User: The target is a bacterial thioredoxin-like fold domain-containing protein.

Target sequence: MPKRLNADKRESDPVGLPLLQVYVARHCPNCEEARRLARLADSLFPTLTVHVIDLDESSADGVDVFAVPTYVLNGRVCFLGNPSEEELWERLGRLVESSAKMR

Starting minibinder: DPLFRAEEKEYISKLERQLDANDSRVFSRPRSEGKKKAQIREWLSNVLPDAEDDLIDRFADFIVEEIRDNSGFIILRKLLRRERDRLQ

Predicted starting complex, target first:
């Protein structure tokens, strides 16, 4: 039973590495802005992991999202639809800061 | 007949403004129905940080029942405006 990596698979790490997931779909006019915001977030926050998830791809099956665009920060839904840049940066700043302090 | 109280009118207006700014396409996915309310509650708590749990639950129940494929947010904004106007 070699499970020496089990200590690395803590299931309750809500303040782990900061993660932004942006859910999008095709034929979604507001999703172009969401992709733009995701690119800016990736550039502005070096410690943030940004995943853009396209619901029209089969790999997105099983994802529990009912609207696009949707912004999920460390597993919690924070925006339904596009926030303003100001709102998004403020929230991502808090996320990144919280993750650094848990270090 | 109104689903909300007069003192809750400002919360309705705040949700309307968020939905007006966020023109989202809604999916109805059978596998996600079990977590749909939880995701809506998380969002509502973020948009309405001062709202009590009872109000969050009433908003979440209202939204879950009213959202439909593709046009749910458009319909939802219209219904929220109607409820706000009833409170006059």
């Amino acid at each position: 039973m070699p499970k020496r990596l089990n200590a690395d698979k803590r299931e309750s790490d809500p303040v782990g590495l900061p993660l932004l997931q942006v859910y999008v779909a095709r034929h979604c006019p507001n999703c172009e802005e969401a992709r733009r915001l995701a690119r800016l977030a990736d550039s502005l926050f070096p410690t943030l992991t940004v995943h853009v998830i396209d619901l029209d791809e089969s790999s997105a099956d099983g994802v529990d999202v009912f609207a696009v665009p949707t912004y999920v920060l460390n597993g919690r839904v924070c925006f339904l639809g596009n926030p303003s840049e100001e709102e998004l940066w403020e929230r991502l700043g808090r996320l990144v800061e919280s993750s650094a302090k848990m270090r | 007949d109104p689903l909300f109280r007069a003192e809750e009118k400002e919360y309705i207006s705040k949700l309307e403004r968020q939905l007006d700014a966020n023109d989202s396409r809604v999916f109805s996915r059978p596998r996600s129905e079990g977590k749909k309310k939880a995701q809506i509650r998380e969002w509502l708590s973020n948009v309405l940080p001062d709202a009590e749990d009872d109000l969050i639950d009433r908003f979440a129940d209202f939204i879950v029942e009213e959202i439909r494929d593709n046009s749910g947010f458009i319909i939802l904004r219209k219904l929220l405006r109607r409820e706000r106007d009833r409170l006059q």

Reply: Every structure and outcome here is a model prediction, not an experimental result.

User: Are the binder replacements S24->P and W43->F likely to make it stickier toward the target?

Reply: Yes, likely far stickier, and both are carried forward. In the binder's loop, S24 has no steady contact, whereas P24 rests against target L80 and G81. In helix 2, F43 keeps tryptophan's contact with target L80, adds F79 and makes a backbone hydrogen bond with V77. Proline may stiffen the loop and the smaller ring may fit better, but neither can take sole credit.

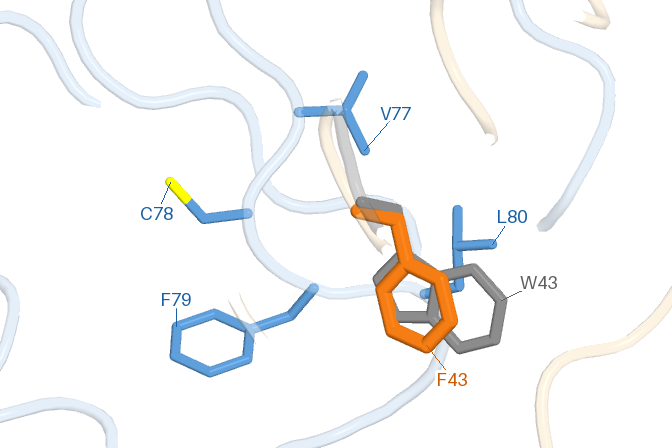
W43->F beside target V77, C78, F79 and L80, with the old side chain gray, the new one orange and target residues blue. In every panel, a dashed line is a polar contact in that particular model; the text goes by what most predictions agree on, which may be fewer bonds.

User: Will the target be bound less tightly after P24->Q?

Reply: Yes, far less tightly, the prediction says. Glutamine gives up proline's contacts with target L80 and G81 and only grazes N30. The pose shifts, and binder N22 loses its hydrogen bonds, suggesting that proline helps position this whole stretch.

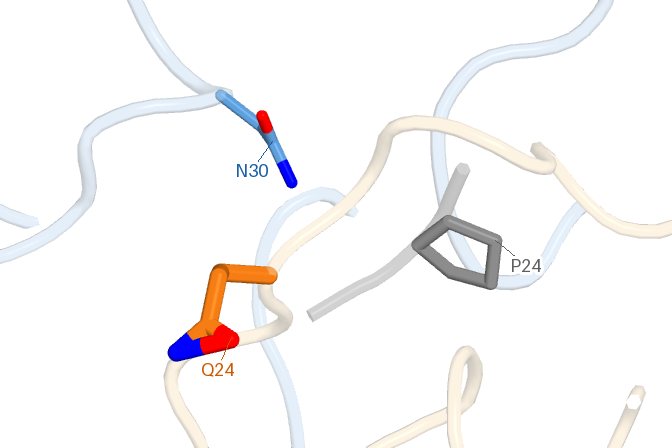
P24->Q near target N30, with the old binder laid onto the new pose.

User: Is E33->D better, worse or the same as the best design so far?

Reply: About the same in predicted binding, so E33 stays. Neither acidic side chain in helix 2 steadily touches the target, though binder N22 loses its hydrogen bond to target L80.

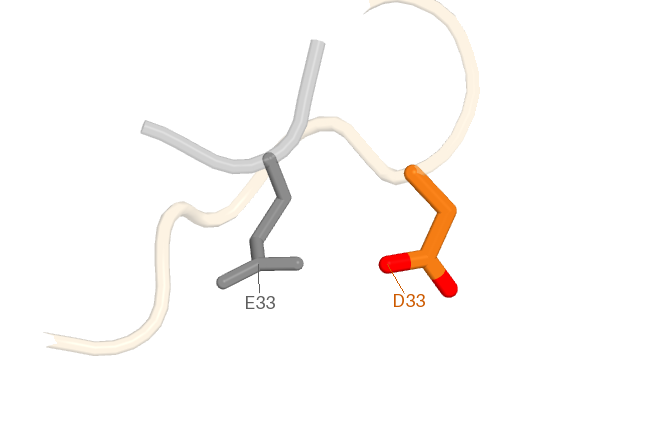
E33->D, with no target residue close enough to be drawn.

User: Is the R31->V variant predicted to bind more strongly?

Reply: Yes, it appears to, and V31 is carried forward. Arginine in this loop only brushes target D64, while valine sits against it. Binder K35 gains a salt bridge to D64, which may outweigh binder F27 losing contact with target A67.

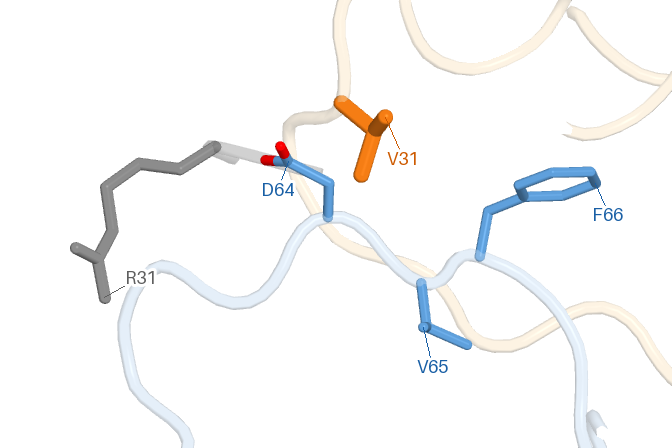
R31->V beside target D64, V65 and F66.

User: What consequence do F27->P and K36->R have for binding?

Reply: Predicted binding becomes far weaker. In the loop, proline loses phenylalanine's contacts with target A25 and D56 and its backbone hydrogen bond with F66. In helix 2, arginine touches target F66 as lysine does. Proline's lack of a backbone NH is a plausible cause, but the replacements are not separated.

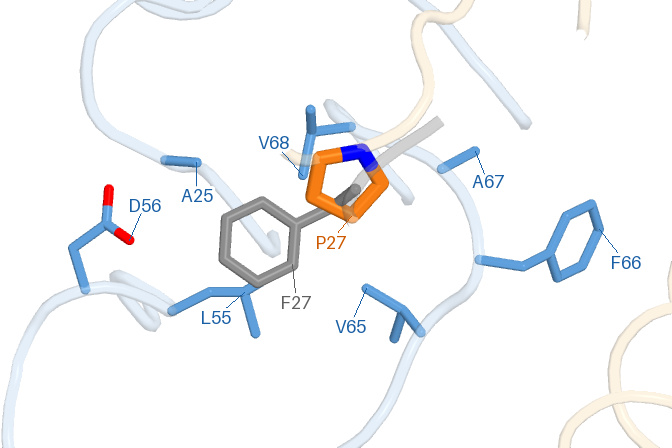
F27->P among target A25, L55, D56, F66 and V68.

User: How do N22->Q and R29->I alter the interaction?

Reply: The modelled interaction is greatly diminished, and no reliable pose emerges. In the best design so far, N22 in helix 1 hydrogen-bonds to the target backbone at L80 and N82, and loop residue R29 does so at L55, A60 and V63. Isoleucine's side chain cannot donate such bonds, though either replacement could be responsible.

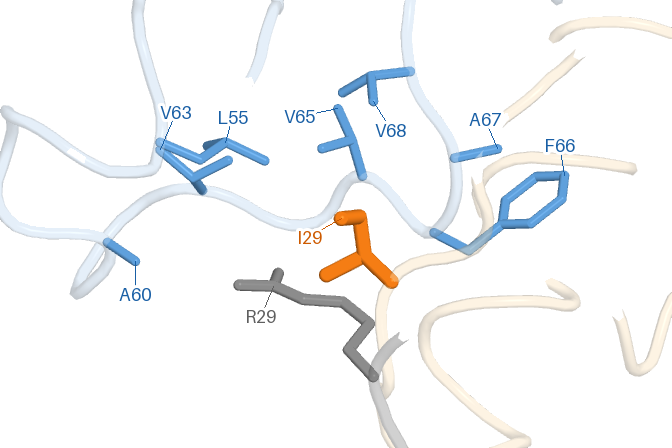
R29->I with target L55, A60 and V63.

User: Is L19->F likely to make the binder stickier?

Reply: No, likely less sticky. Neither residue at this helix 1 position holds a steady target contact, and binder V31 even gains one with target F66. The contacts do not explain the decline.

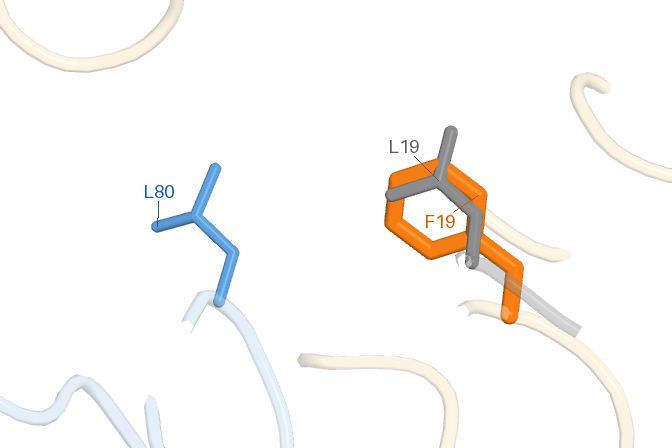
L19->F near target L80.

User: Will the target be bound less tightly after I67->F?

Reply: Yes, the expected grip is far looser. Both side chains reach target F66 from helix 3, but binder N22 and R25 lose their backbone bonds with target N82 and V68, and binder F27 leaves target L55. The bulkier ring may push other parts of the binder out of place.

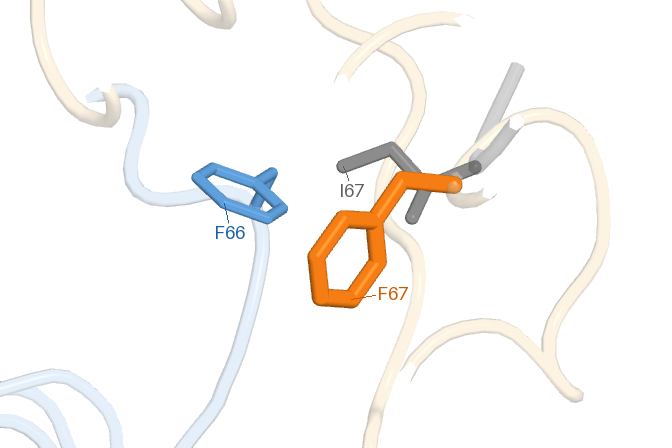
I67->F beside target F66.

User: Is R29->Y better, worse or the same for binding?

Reply: Far worse in the prediction, with no dependable placement on the target. Arginine's guanidinium group can donate hydrogen bonds to several backbone carbonyls, which suits target L55, A60 and V63. Tyrosine's lone hydroxyl probably cannot replace that network.

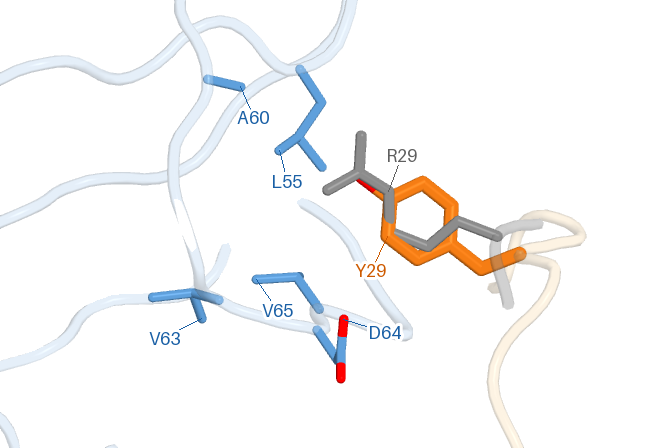
R29->Y with target L55, A60 and V63.

User: Is the N22->R variant predicted to bind more strongly?

Reply: No, it appears to bind more weakly. Arginine gains a salt bridge with target E87 but loses asparagine's hydrogen bonds to L80 and N82. Binder D23 and R29 also lose bonds to target N30 and A60. The new charge pair apparently does not make up for these losses.

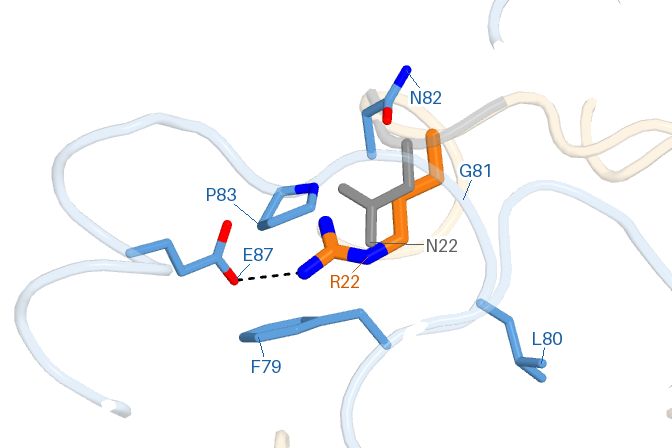
N22->R beside target L80, G81, N82 and E87.

User: What consequence does P24->F have for binding?

Reply: Computed binding becomes far weaker. Phenylalanine keeps target L80 and trades G81 for A67, while binder N22 loses its bond to L80 and binder F27 leaves target V68. As with glutamine, the neighbours suffer, so proline's compact, rigid shape seems to matter more than hydrophobic bulk.

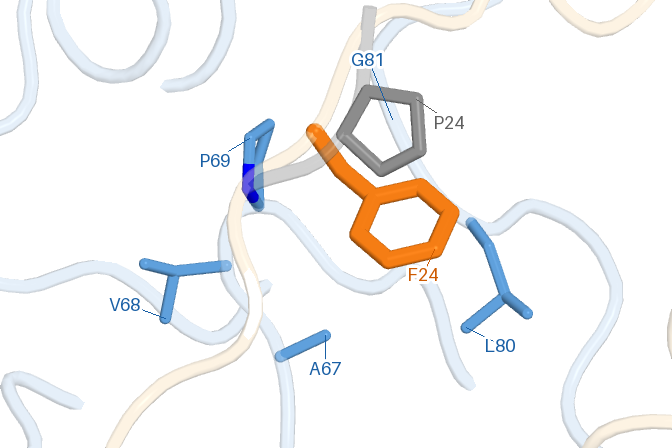
P24->F beside target A67, V68, L80 and G81.

User: How do N22->Q and K35->R alter the interaction?

Reply: The predicted interaction is greatly diminished. Glutamine keeps the hydrogen bond to target L80 but loses G81 and N82. In helix 2, arginine still touches target D64, without lysine's salt bridge. Both replacements preserve the chemistry while lengthening the side chain, so reach may matter, although their effects cannot be told apart.

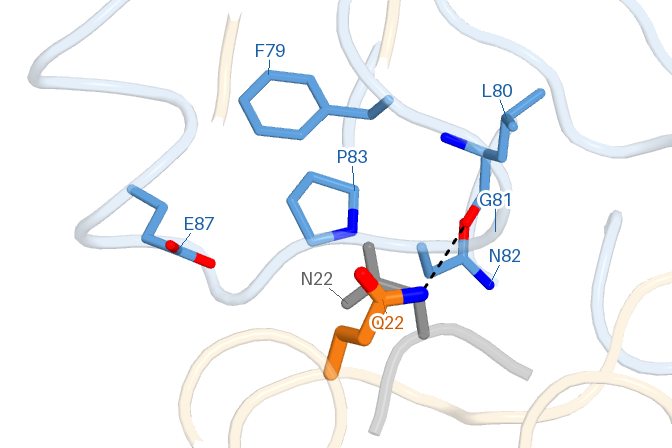
N22->Q beside target L80, G81 and N82.

User: Is D23->Y likely to make the binder stickier?

Reply: No, likely far less sticky. This loop position keeps its backbone hydrogen bond to target N30 but loses the one from aspartate's side chain. Binder N22 also lets go of target L80 and G81, and binder Q18 of target E87. A small hydrogen-bond acceptor seems to suit N30 better than a large ring.

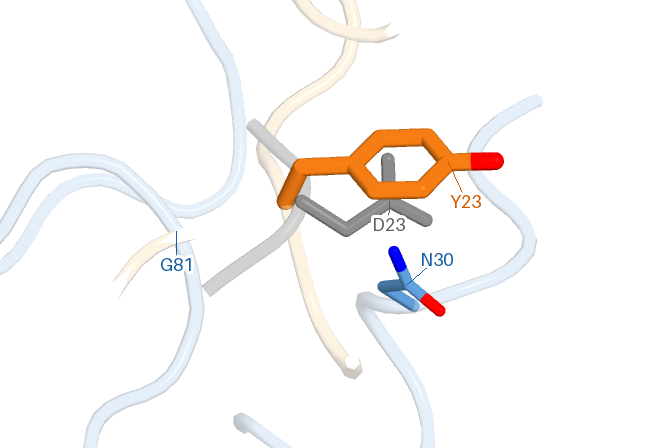
D23->Y beside target N30 and G81.

User: Will the target be bound less tightly after I40->L and F43->L?

Reply: Yes, far less tightly, as modelled. In helix 2, L40 touches target F66 just as isoleucine does. L43 keeps target L80 but loses F79 and the backbone bond with V77. That points toward position 43 without isolating it.

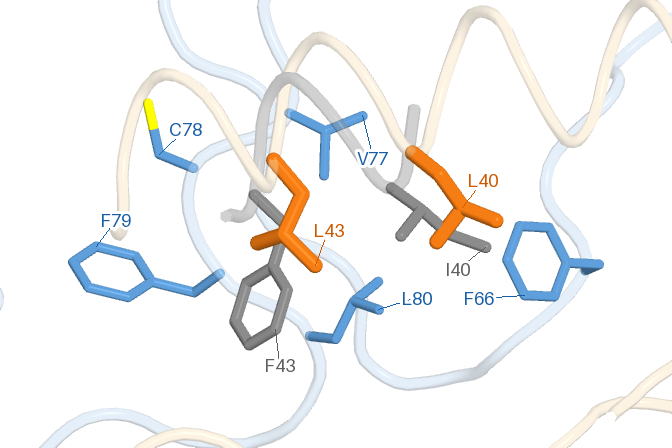
I40->L and F43->L with target F66, V77, F79 and L80.

User: Is the variant with R25->H and F27->L better, worse or the same?

Reply: About the same in predicted binding, so neither is kept. Both loop positions retain their backbone bonds, with target V68 and F66 respectively. Histidine also leans on V68, while leucine trades target A25, L55 and D56 for contact with F66 and A67. Preserving the backbone pairing may matter more here than the exact side chains.

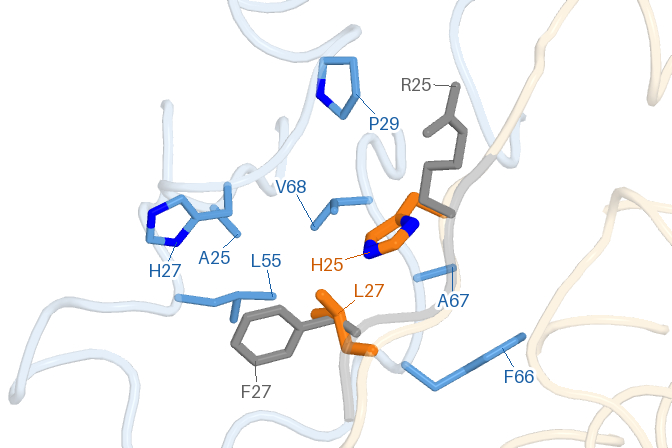
R25->H and F27->L among target A25, L55, F66, A67 and V68.

User: Is F43->L alone predicted to bind more strongly?

Reply: No, it appears to bind far more weakly, and its pose is too uncertain to read. This replacement is therefore damaging even with binder I40 intact. Leucine probably cannot span target F79 and L80 as phenylalanine's ring does.

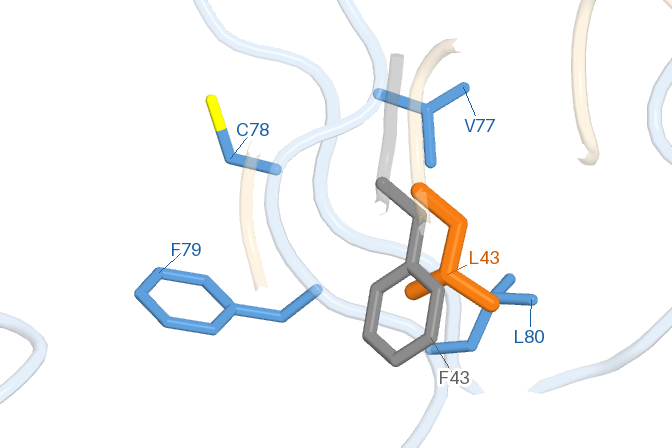
F43->L with target V77, C78, F79 and L80.

User: Which design is best overall?

Reply: The one carrying S24->P, R31->V and W43->F, which is predicted to bind far better than the start, with a confidently modelled interface.

Final sequence: DPLFRAEEKEYISKLERQLDANDPRVFSRPVSEGKKKAQIREFLSNVLPDAEDDLIDRFADFIVEEIRDNSGFIILRKLLRRERDRLQ

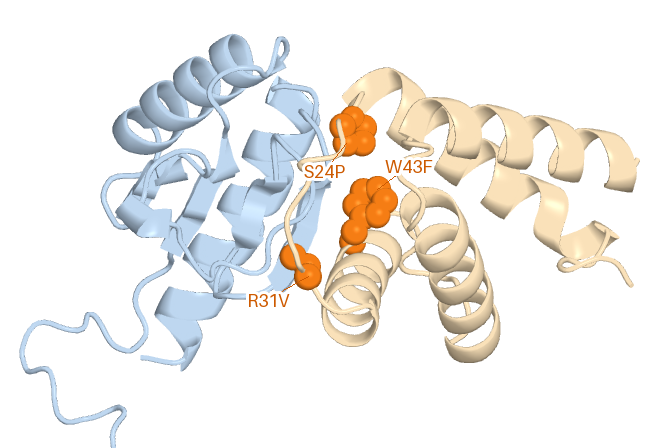
The whole final complex, with the target pale blue, the binder pale orange and the side chains from S24->P, R31->V and W43->F as orange spheres.

User: What does this target want from a binder?

Reply: The predictions favor hydrogen bonds to its exposed backbone, supported by closely fitted hydrophobic contacts. On the binder, that means asparagine at 22 for target L80 and N82, aspartate at 23 for target N30, and arginine at 29 for target L55, A60 and V63. Binder positions 25 and 27 tolerate some change when their backbone pairing with target V68 and F66 survives.

For shape, they favor proline at 24 and phenylalanine at 43 around target L80, and isoleucine at 67 against target F66, which binder I40 also touches. Valine at 31 and lysine at 35 suit target D64.

They argue against extra bulk at binder positions 19, 22, 23, 24 and 67, against leucine at 43, and against giving up hydrogen bonds to the target backbone, even for a new salt bridge.